Researcher: The target is an AbrB/MazE/SpoVT family DNA-binding domain-containing protein from Chloroflexota, possibly just one domain of it. The site is a patch of strands and loops, and the binder is a nanobody.

Target sequence: MERTHQIVNDQGLHIPLPLIEEYGFRPGEEVIVEMDADGIRITAAALSQTEIEDKALKLLMRHLGDAVVVNASWAENSPLQAWVVAVSPRGHTAQLGEIVFSKRGDLISNLDEALSQMRRQAIQLAATSK

Starting nanobody: QVQLVESGGGLVQAGGSLRLSCAASGSNFNILEMGWYRQAPGKQREVVATSSEDGNTNYADSVKGRFTISRDNDKNTVDLQMNNLKPEDTADYYCRAFAEDEEGYITGYWGQGTQVTVSS

Structure prediction before any mutation:
Amino acid sequence: MERTHQIVNDQGLHIPLPLIEEYGFRPGEEVIVEMDADGIRITAAALSQTEIEDKALKLLMRHLGDAVVVNASWAENSPLQAWVVAVSPRGHTAQLGEIVFSKRGDLISNLDEALSQMRRQAIQLAATSK
Amino acid sequence: QVQLVESGGGLVQAGGSLRLSCAASGSNFNILEMGWYRQAPGKQREVVATSSEDGNTNYADSVKGRFTISRDNDKNTVDLQMNNLKPEDTADYYCRAFAEDEEGYITGYWGQGTQVTVSS
């Protein structure tokens, strides 16, 4: 638990940037501010499915080029609570593999291992694509 | 690294039953979730059933009441009991696991698949 003492003034409440960056906030990012009788709660806005898919494609372009498409789904199962991004060859229904992002868009899967799986699967699909 | 090996697929008449089994092997991992997915020819892969390490289960609507997933955390196995099978259950069935490594990364793994064919 991180604790700090801040003072409310005529301009409101200021939280120093280094402190809020530890919780994943960046300058220019949107936050959700919830206020009720118990206090003020500030959270990062979650990324949408489209935003996650764009981020995944940008990441994958450096490794797989434009030969793949993605489909992100939200894992409602309690232990994950993450975006699971299925990766498939363009024009193909078979999957190569998956990568996992947090709701804020941080990559939480082991990228090297995921890419190894995808490359092995691509070879297997090519061998059986008749 | 985690490897998944499926077994139990085959040909069965409509109304019949099959039991699929999947074993996860590897070292230095914690399996957070295991499950079964399926892919019929020309269709996208879809979830059939999942089981988390804490015992929560989820099922696709199309299989509720007919399929039962069970997990053995000690053996890292997951089974799918499929009852009252229908021709539309015909598909390649894939075992899937999400595993957390010692560094906290979560990676998804797939088996090679096992074919289930349900004849009318």

Modeller: Every structure and every effect on binding here comes from computation, not experiment. Numbering is sequential along each chain, with no antibody scheme. At the start, the binder's CDR3 makes most of the contacts: Phe98 rests against target Leu80, Val84 and Val100, Arg96 forms a salt bridge with target Glu98, and Ile106 pairs its backbone with that of target Ile108.

Researcher: With Asn58Lys in CDR2, does the binder become less sticky toward the target?

Modeller: No, it is predicted to be about equally sticky. Asn58 only grazes target Asn77, whereas lysine lies against target Glu76 and Asn77 and forms a salt bridge with the glutamate. Competition from water may make that charge pair worth little. The starting design remains the baseline, the best so far, on which each new design is built.

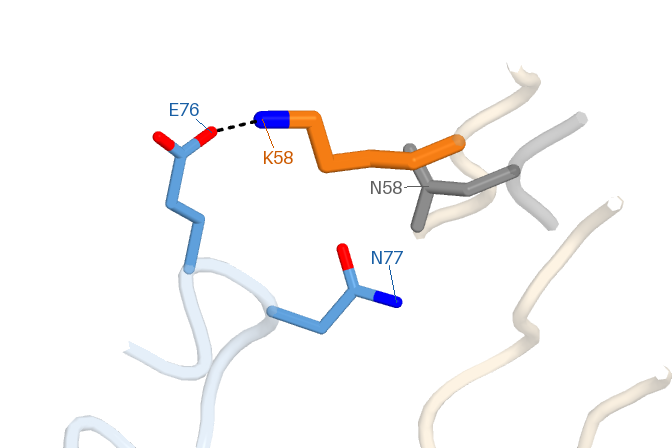
Asn58Lys beside target Glu76 and Asn77, with the old side chain gray, the new one orange and target residues blue. These views use one predicted model apiece and draw its polar contacts as dashes; the discussion ignores those that don't recur across predictions.

Researcher: Compared with the baseline, do Asp101Ser, Glu103Arg and Ile106Val in CDR3 improve binding?

Modeller: No, predicted binding declines. In the baseline, Asp101 brushes target Asn110, Glu103 has no stable partner, and Ile106 touches target Leu80 besides making its backbone bond. The variant cannot be placed reliably, so its contacts offer no explanation, and no single replacement can be blamed.

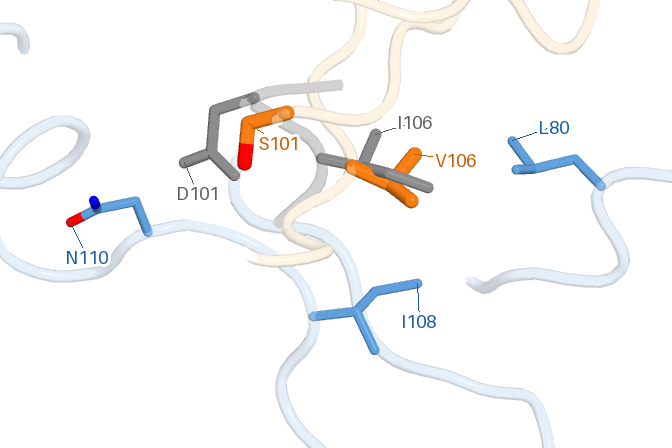
Ile106Val and Asp101Ser with target Leu80, Ile108 and Asn110.

Researcher: Are Thr50Ile in CDR2, with Tyr105Ile and Tyr109Lys in CDR3, expected to increase affinity?

Modeller: No, a decrease is expected. Thr50 has no steady contact, but Tyr105 lies against target Ser109 and Asn110, while binder Tyr109 hydrogen-bonds to target Glu113 and touches target Gln117. The new pose is uncertain. Removing two broad aromatic side chains from the interface is a plausible cost.

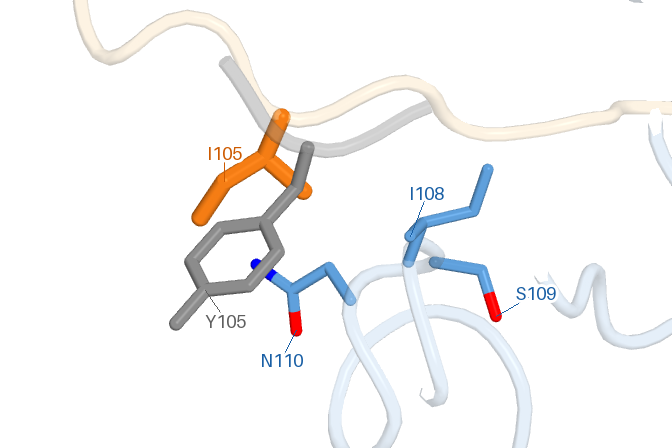
Tyr105Ile laid onto the baseline pose, near target Ile108, Ser109 and Asn110.

Researcher: What is your verdict on Phe98Leu, Tyr105Ile and Gly108Asp, all in CDR3?

Modeller: Unfavourable; computed binding goes down. The design takes the Phe98 ring off the target's hydrophobic patch and again removes Tyr105. Gly108, whose backbone hydrogen-bonds to target Gln117, becomes an acid near target Glu98. Poorer packing and charge repulsion are both possible, but there is no dependable pose to tell them apart.

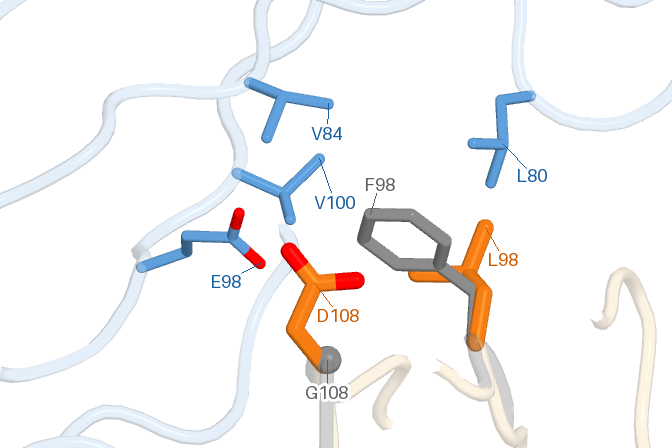
Phe98Leu and Gly108Asp laid onto the baseline pose, with target Leu80, Val84, Glu98 and Val100.

Researcher: Does Asp54Glu in CDR2 make the binder less sticky?

Modeller: Yes, it is predicted to be less sticky. Asp54 has no consistent target contact, and glutamate keeps the charge while adding one methylene group, yet the binder's placement becomes uncertain. The contacts do not explain this result.

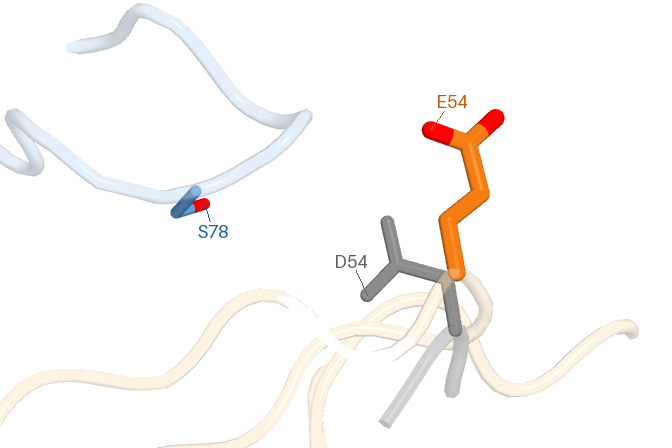
Asp54Glu with target Ser78.

Researcher: Does binding improve with Leu32Phe in CDR1, Ser52Thr in CDR2 and Gly108Ser in CDR3?

Modeller: No, modelled binding declines. Leu32 sits against target Leu80, Ser52 against target Pro79, and Gly108 has its backbone bond to target Gln117. Each replacement adds bulk, so crowding is conceivable, though no trustworthy pose emerges to show it. The baseline is still the starting design.

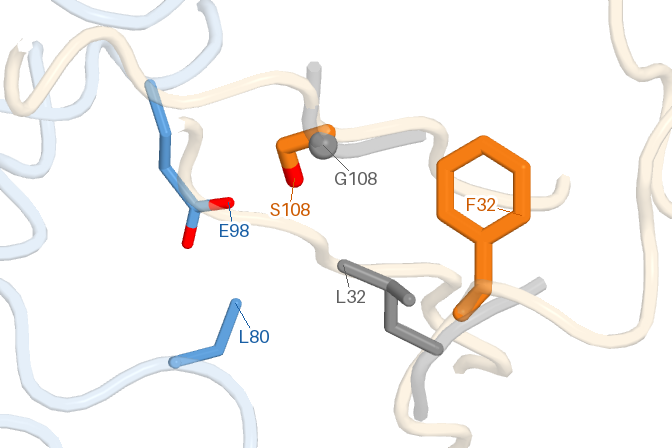
Gly108Ser and Leu32Phe laid onto the baseline pose, with target Leu80 and Glu98.

Researcher: Is Gly108Pro alone expected to increase affinity?

Modeller: Yes, an increase is expected. Glycine's backbone bond to target Gln117 gives way to a proline ring nestled against target Glu98 and Val100, while binder Tyr109 stops packing against target Glu113. Proline offers a compact nonpolar surface and restricts the backbone, which may outweigh those losses. This design becomes the baseline.

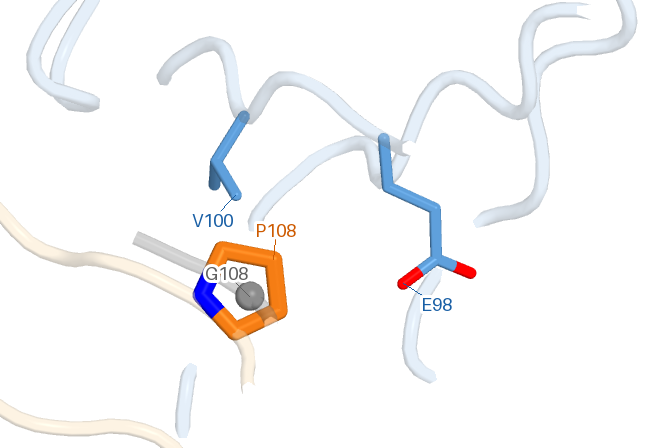
Gly108Pro with target Glu98 and Val100.

Researcher: What verdict would you give Phe98Glu in CDR3?

Modeller: Strongly unfavourable; predicted binding goes far down. In this baseline, Phe98 covers target Leu80 and Val84, and with glutamate there is no reliable placement. A carboxylate is costly to bury against hydrocarbon side chains, which probably accounts for the loss.

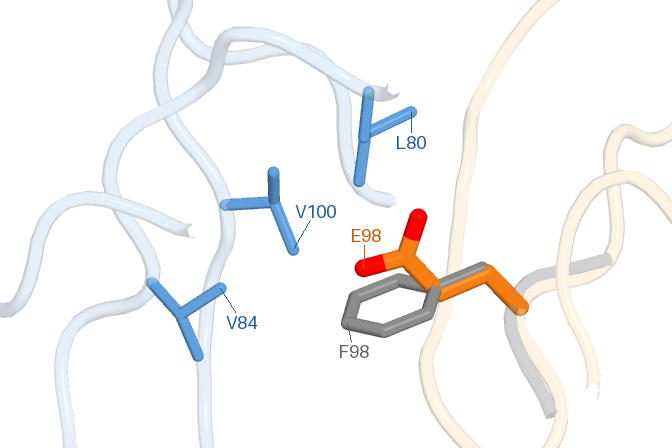
Phe98Glu laid onto the baseline pose, with target Leu80, Val84 and Val100.

Researcher: With Leu32Glu and Glu33Ser in CDR1, plus Tyr105Asp in CDR3, is the binder less sticky?

Modeller: Yes, far less sticky in the prediction. Beforehand, Leu32 skims target Leu80, Glu33 hydrogen-bonds to target Ser78, and Tyr105 covers target Ser109 and Asn110. The new contacts cannot be assigned. Exchanging nonpolar and aromatic surface for acids may hurt, but the individual effects are not separated.

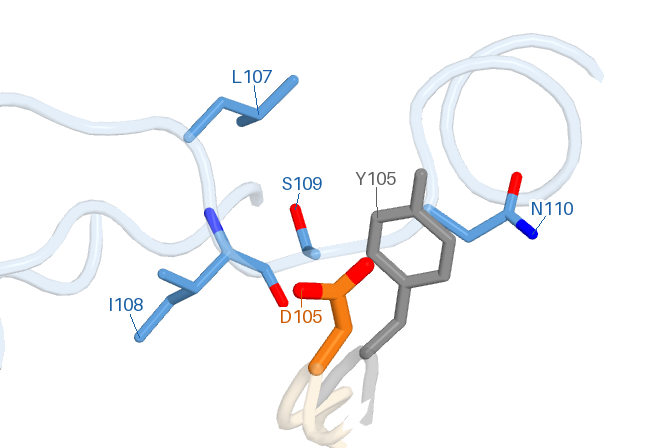
Tyr105Asp laid onto the baseline pose, with target Leu107, Ile108, Ser109 and Asn110.

Researcher: On the baseline carrying Pro108, does Asp54Glu improve binding?

Modeller: No, predicted binding is on a par. Neither acid keeps a steady contact with the target, and the replacement is not retained. It lowers predicted binding in the starting design, so its effect appears to depend on the rest of the binder.

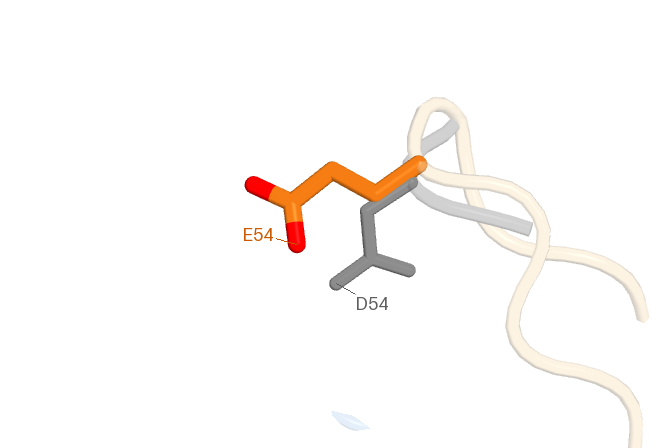
Asp54Glu, with no target residue close enough to be drawn.

Researcher: Is Pro108His in CDR3 expected to increase affinity?

Modeller: No, a large decrease is expected. Proline fits against target Glu98 and Val100, whereas the histidine design has no convincing pose. Histidine is larger, more polar and leaves the backbone freer, so both fit and loop shape may suffer. Proline stays.

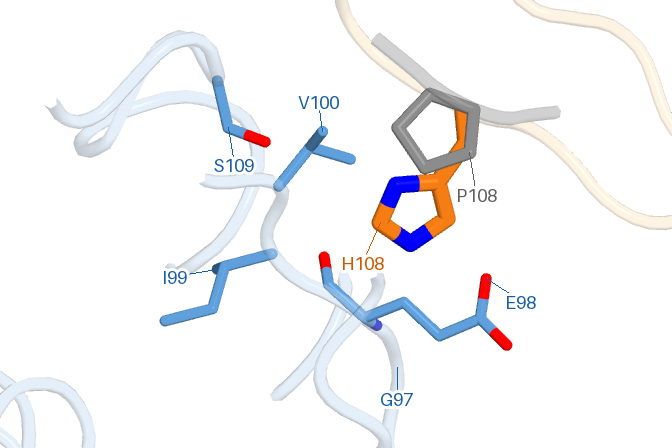
Pro108His with target Gly97, Glu98, Ile99, Val100 and Ser109.

Researcher: What is the verdict on Glu33Gln in CDR1, with Asp101Ser and Ile106Val in CDR3?

Modeller: Favourable; computed binding goes up. Gln33 gives up glutamate's hydrogen bond to target Ser78 but lies against both that residue and target Pro79. Ser101 loses aspartate's faint touch on target Asn110. Val106 keeps the backbone bond to target Ile108 and packs against it instead of target Leu80. Removing two negative charges may suit a site bearing glutamates, though no replacement earns credit alone. All three enter the baseline, including two that fare worse alongside Glu103Arg in the starting design.

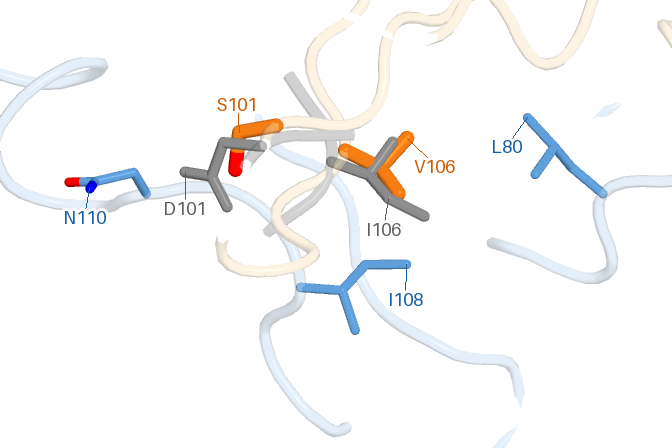
Ile106Val and Asp101Ser with target Leu80, Ile108 and Asn110.

Researcher: Do Asn58Ile in CDR2 and Val106Tyr in CDR3 make the binder less sticky?

Modeller: Yes, it is predicted to be much less sticky. Ile58 meets target Asn77 more fully than asparagine does, and Tyr106 reaches target Leu80 while keeping the contacts with target Ile108. Hydrogen bonds appear from binder Gln33 to the backbone of target Glu76, and from the backbones of binder Thr50 and Asn56 to target Asn77. However, binder Phe98 loses target Val84. The bulky tyrosine may disturb that packing, so added contacts need not mean a better fit. Neither replacement is kept.

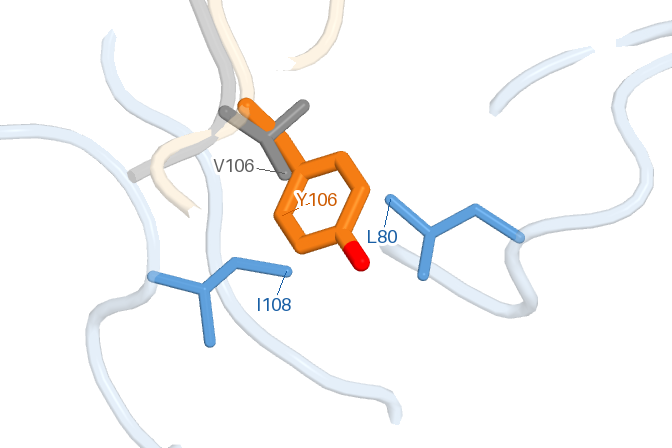
Val106Tyr with target Leu80 and Ile108.

Researcher: Against the baseline, do Gln33Glu in CDR1 and Asn58Lys in CDR2 improve binding?

Modeller: No, modelled binding is about level. Position 33 trades its packing against target Ser78 and Pro79 for glancing contact with target Glu76 and Asn77. Position 58 shifts from brushing target Asn77 to brushing target Glu76. The effects could be small or could cancel, and the baseline stands.

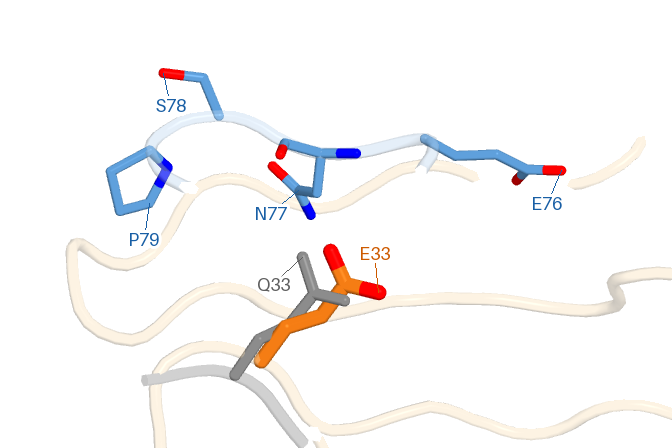
Gln33Glu with target Glu76, Asn77, Ser78 and Pro79.

Researcher: Are Asp54Glu and Asn58Lys together in CDR2 expected to increase affinity?

Modeller: Yes, an increase is expected. Where Asp54 has no steady partner, Glu54 hydrogen-bonds to target Ser78 and rests on target Pro79. Lys58 turns a slight touch on target Asn77 into packing and hydrogen-bonds to the backbone of target Glu76. The backbones of binder Thr50 and Asn56 gain bonds to target Asn77, and binder Gln33 reaches target Leu80. The longer side chains may help CDR2 settle along this stretch. Neither helps alone on earlier baselines, so the gain may depend on their pairing or on the intervening replacements. Both are carried forward.

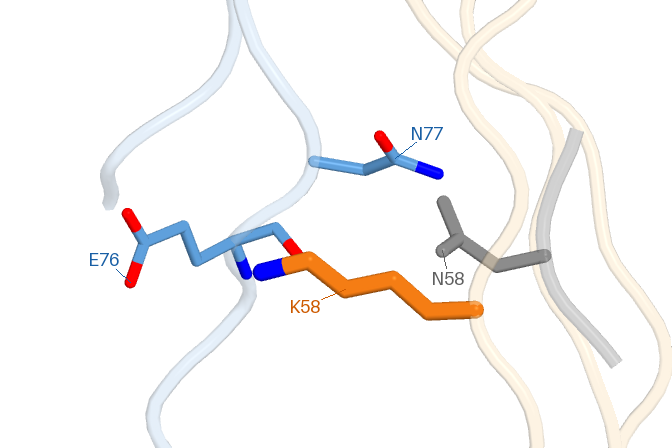
Asn58Lys with target Glu76 and Asn77.

Researcher: What verdict would you give Gln33Leu in CDR1?

Modeller: Strongly unfavourable; predicted binding drops sharply. Leucine touches target Asn77 and Leu80 just as glutamine does, but target Asn77 loses its hydrogen bond to the backbone of binder Thr50 and its packing with binder Ser52. A branched, nonpolar side chain may unsettle this neighbouring polar network. Gln33 stays.

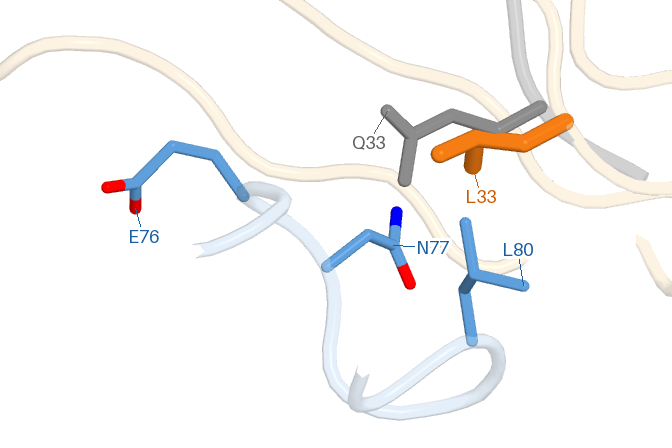
Gln33Leu with target Glu76, Asn77 and Leu80.

Researcher: Which design is best overall?

Modeller: The one carrying Glu33Gln, Asp54Glu, Asn58Lys, Asp101Ser, Ile106Val and Gly108Pro. It is predicted to bind far better than the start, and its interface is modelled with confidence.

Final sequence: QVQLVESGGGLVQAGGSLRLSCAASGSNFNILQMGWYRQAPGKQREVVATSSEEGNTKYADSVKGRFTISRDNDKNTVDLQMNNLKPEDTADYYCRAFAESEEGYVTPYWGQGTQVTVSS

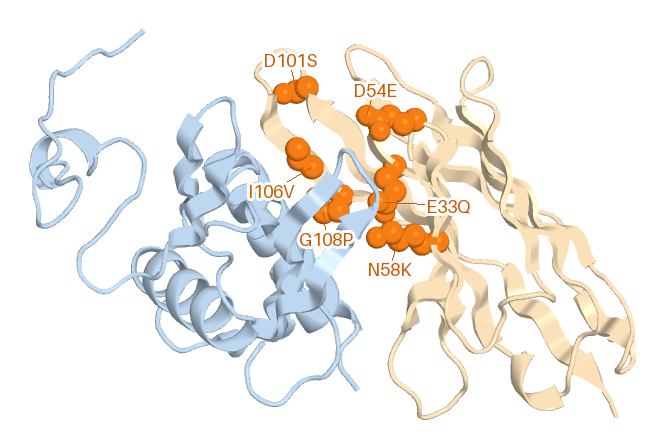
The whole final complex, with the target pale blue, the binder pale orange and side chains that differ from the start as orange spheres.

Researcher: What does this target want from a binder?

Modeller: In CDR3, the predictions favour Phe98 over target Leu80 and Val84, and a compact, rigid Pro108 against target Glu98 and Val100. Single replacements support both. The best design also keeps positive Arg96 paired with target Glu98, aromatic Tyr105 over target Ser109 and Asn110, and a small hydrophobic Val106 whose backbone pairs with target Ile108, though none of these is tested alone.

Along target Glu76 to Pro79, the predictions favour polar partners: Gln33 and the long Glu54 and Lys58, with Thr50, Ser52 and Asn56 supplying further hydrogen bonds. They argue against glutamate at binder position 98, histidine at 108 and leucine at 33, and, less directly, against losing the ring at 105 or adding bulk at 106. They favour new contacts that leave the existing hydrophobic packing and polar network largely intact.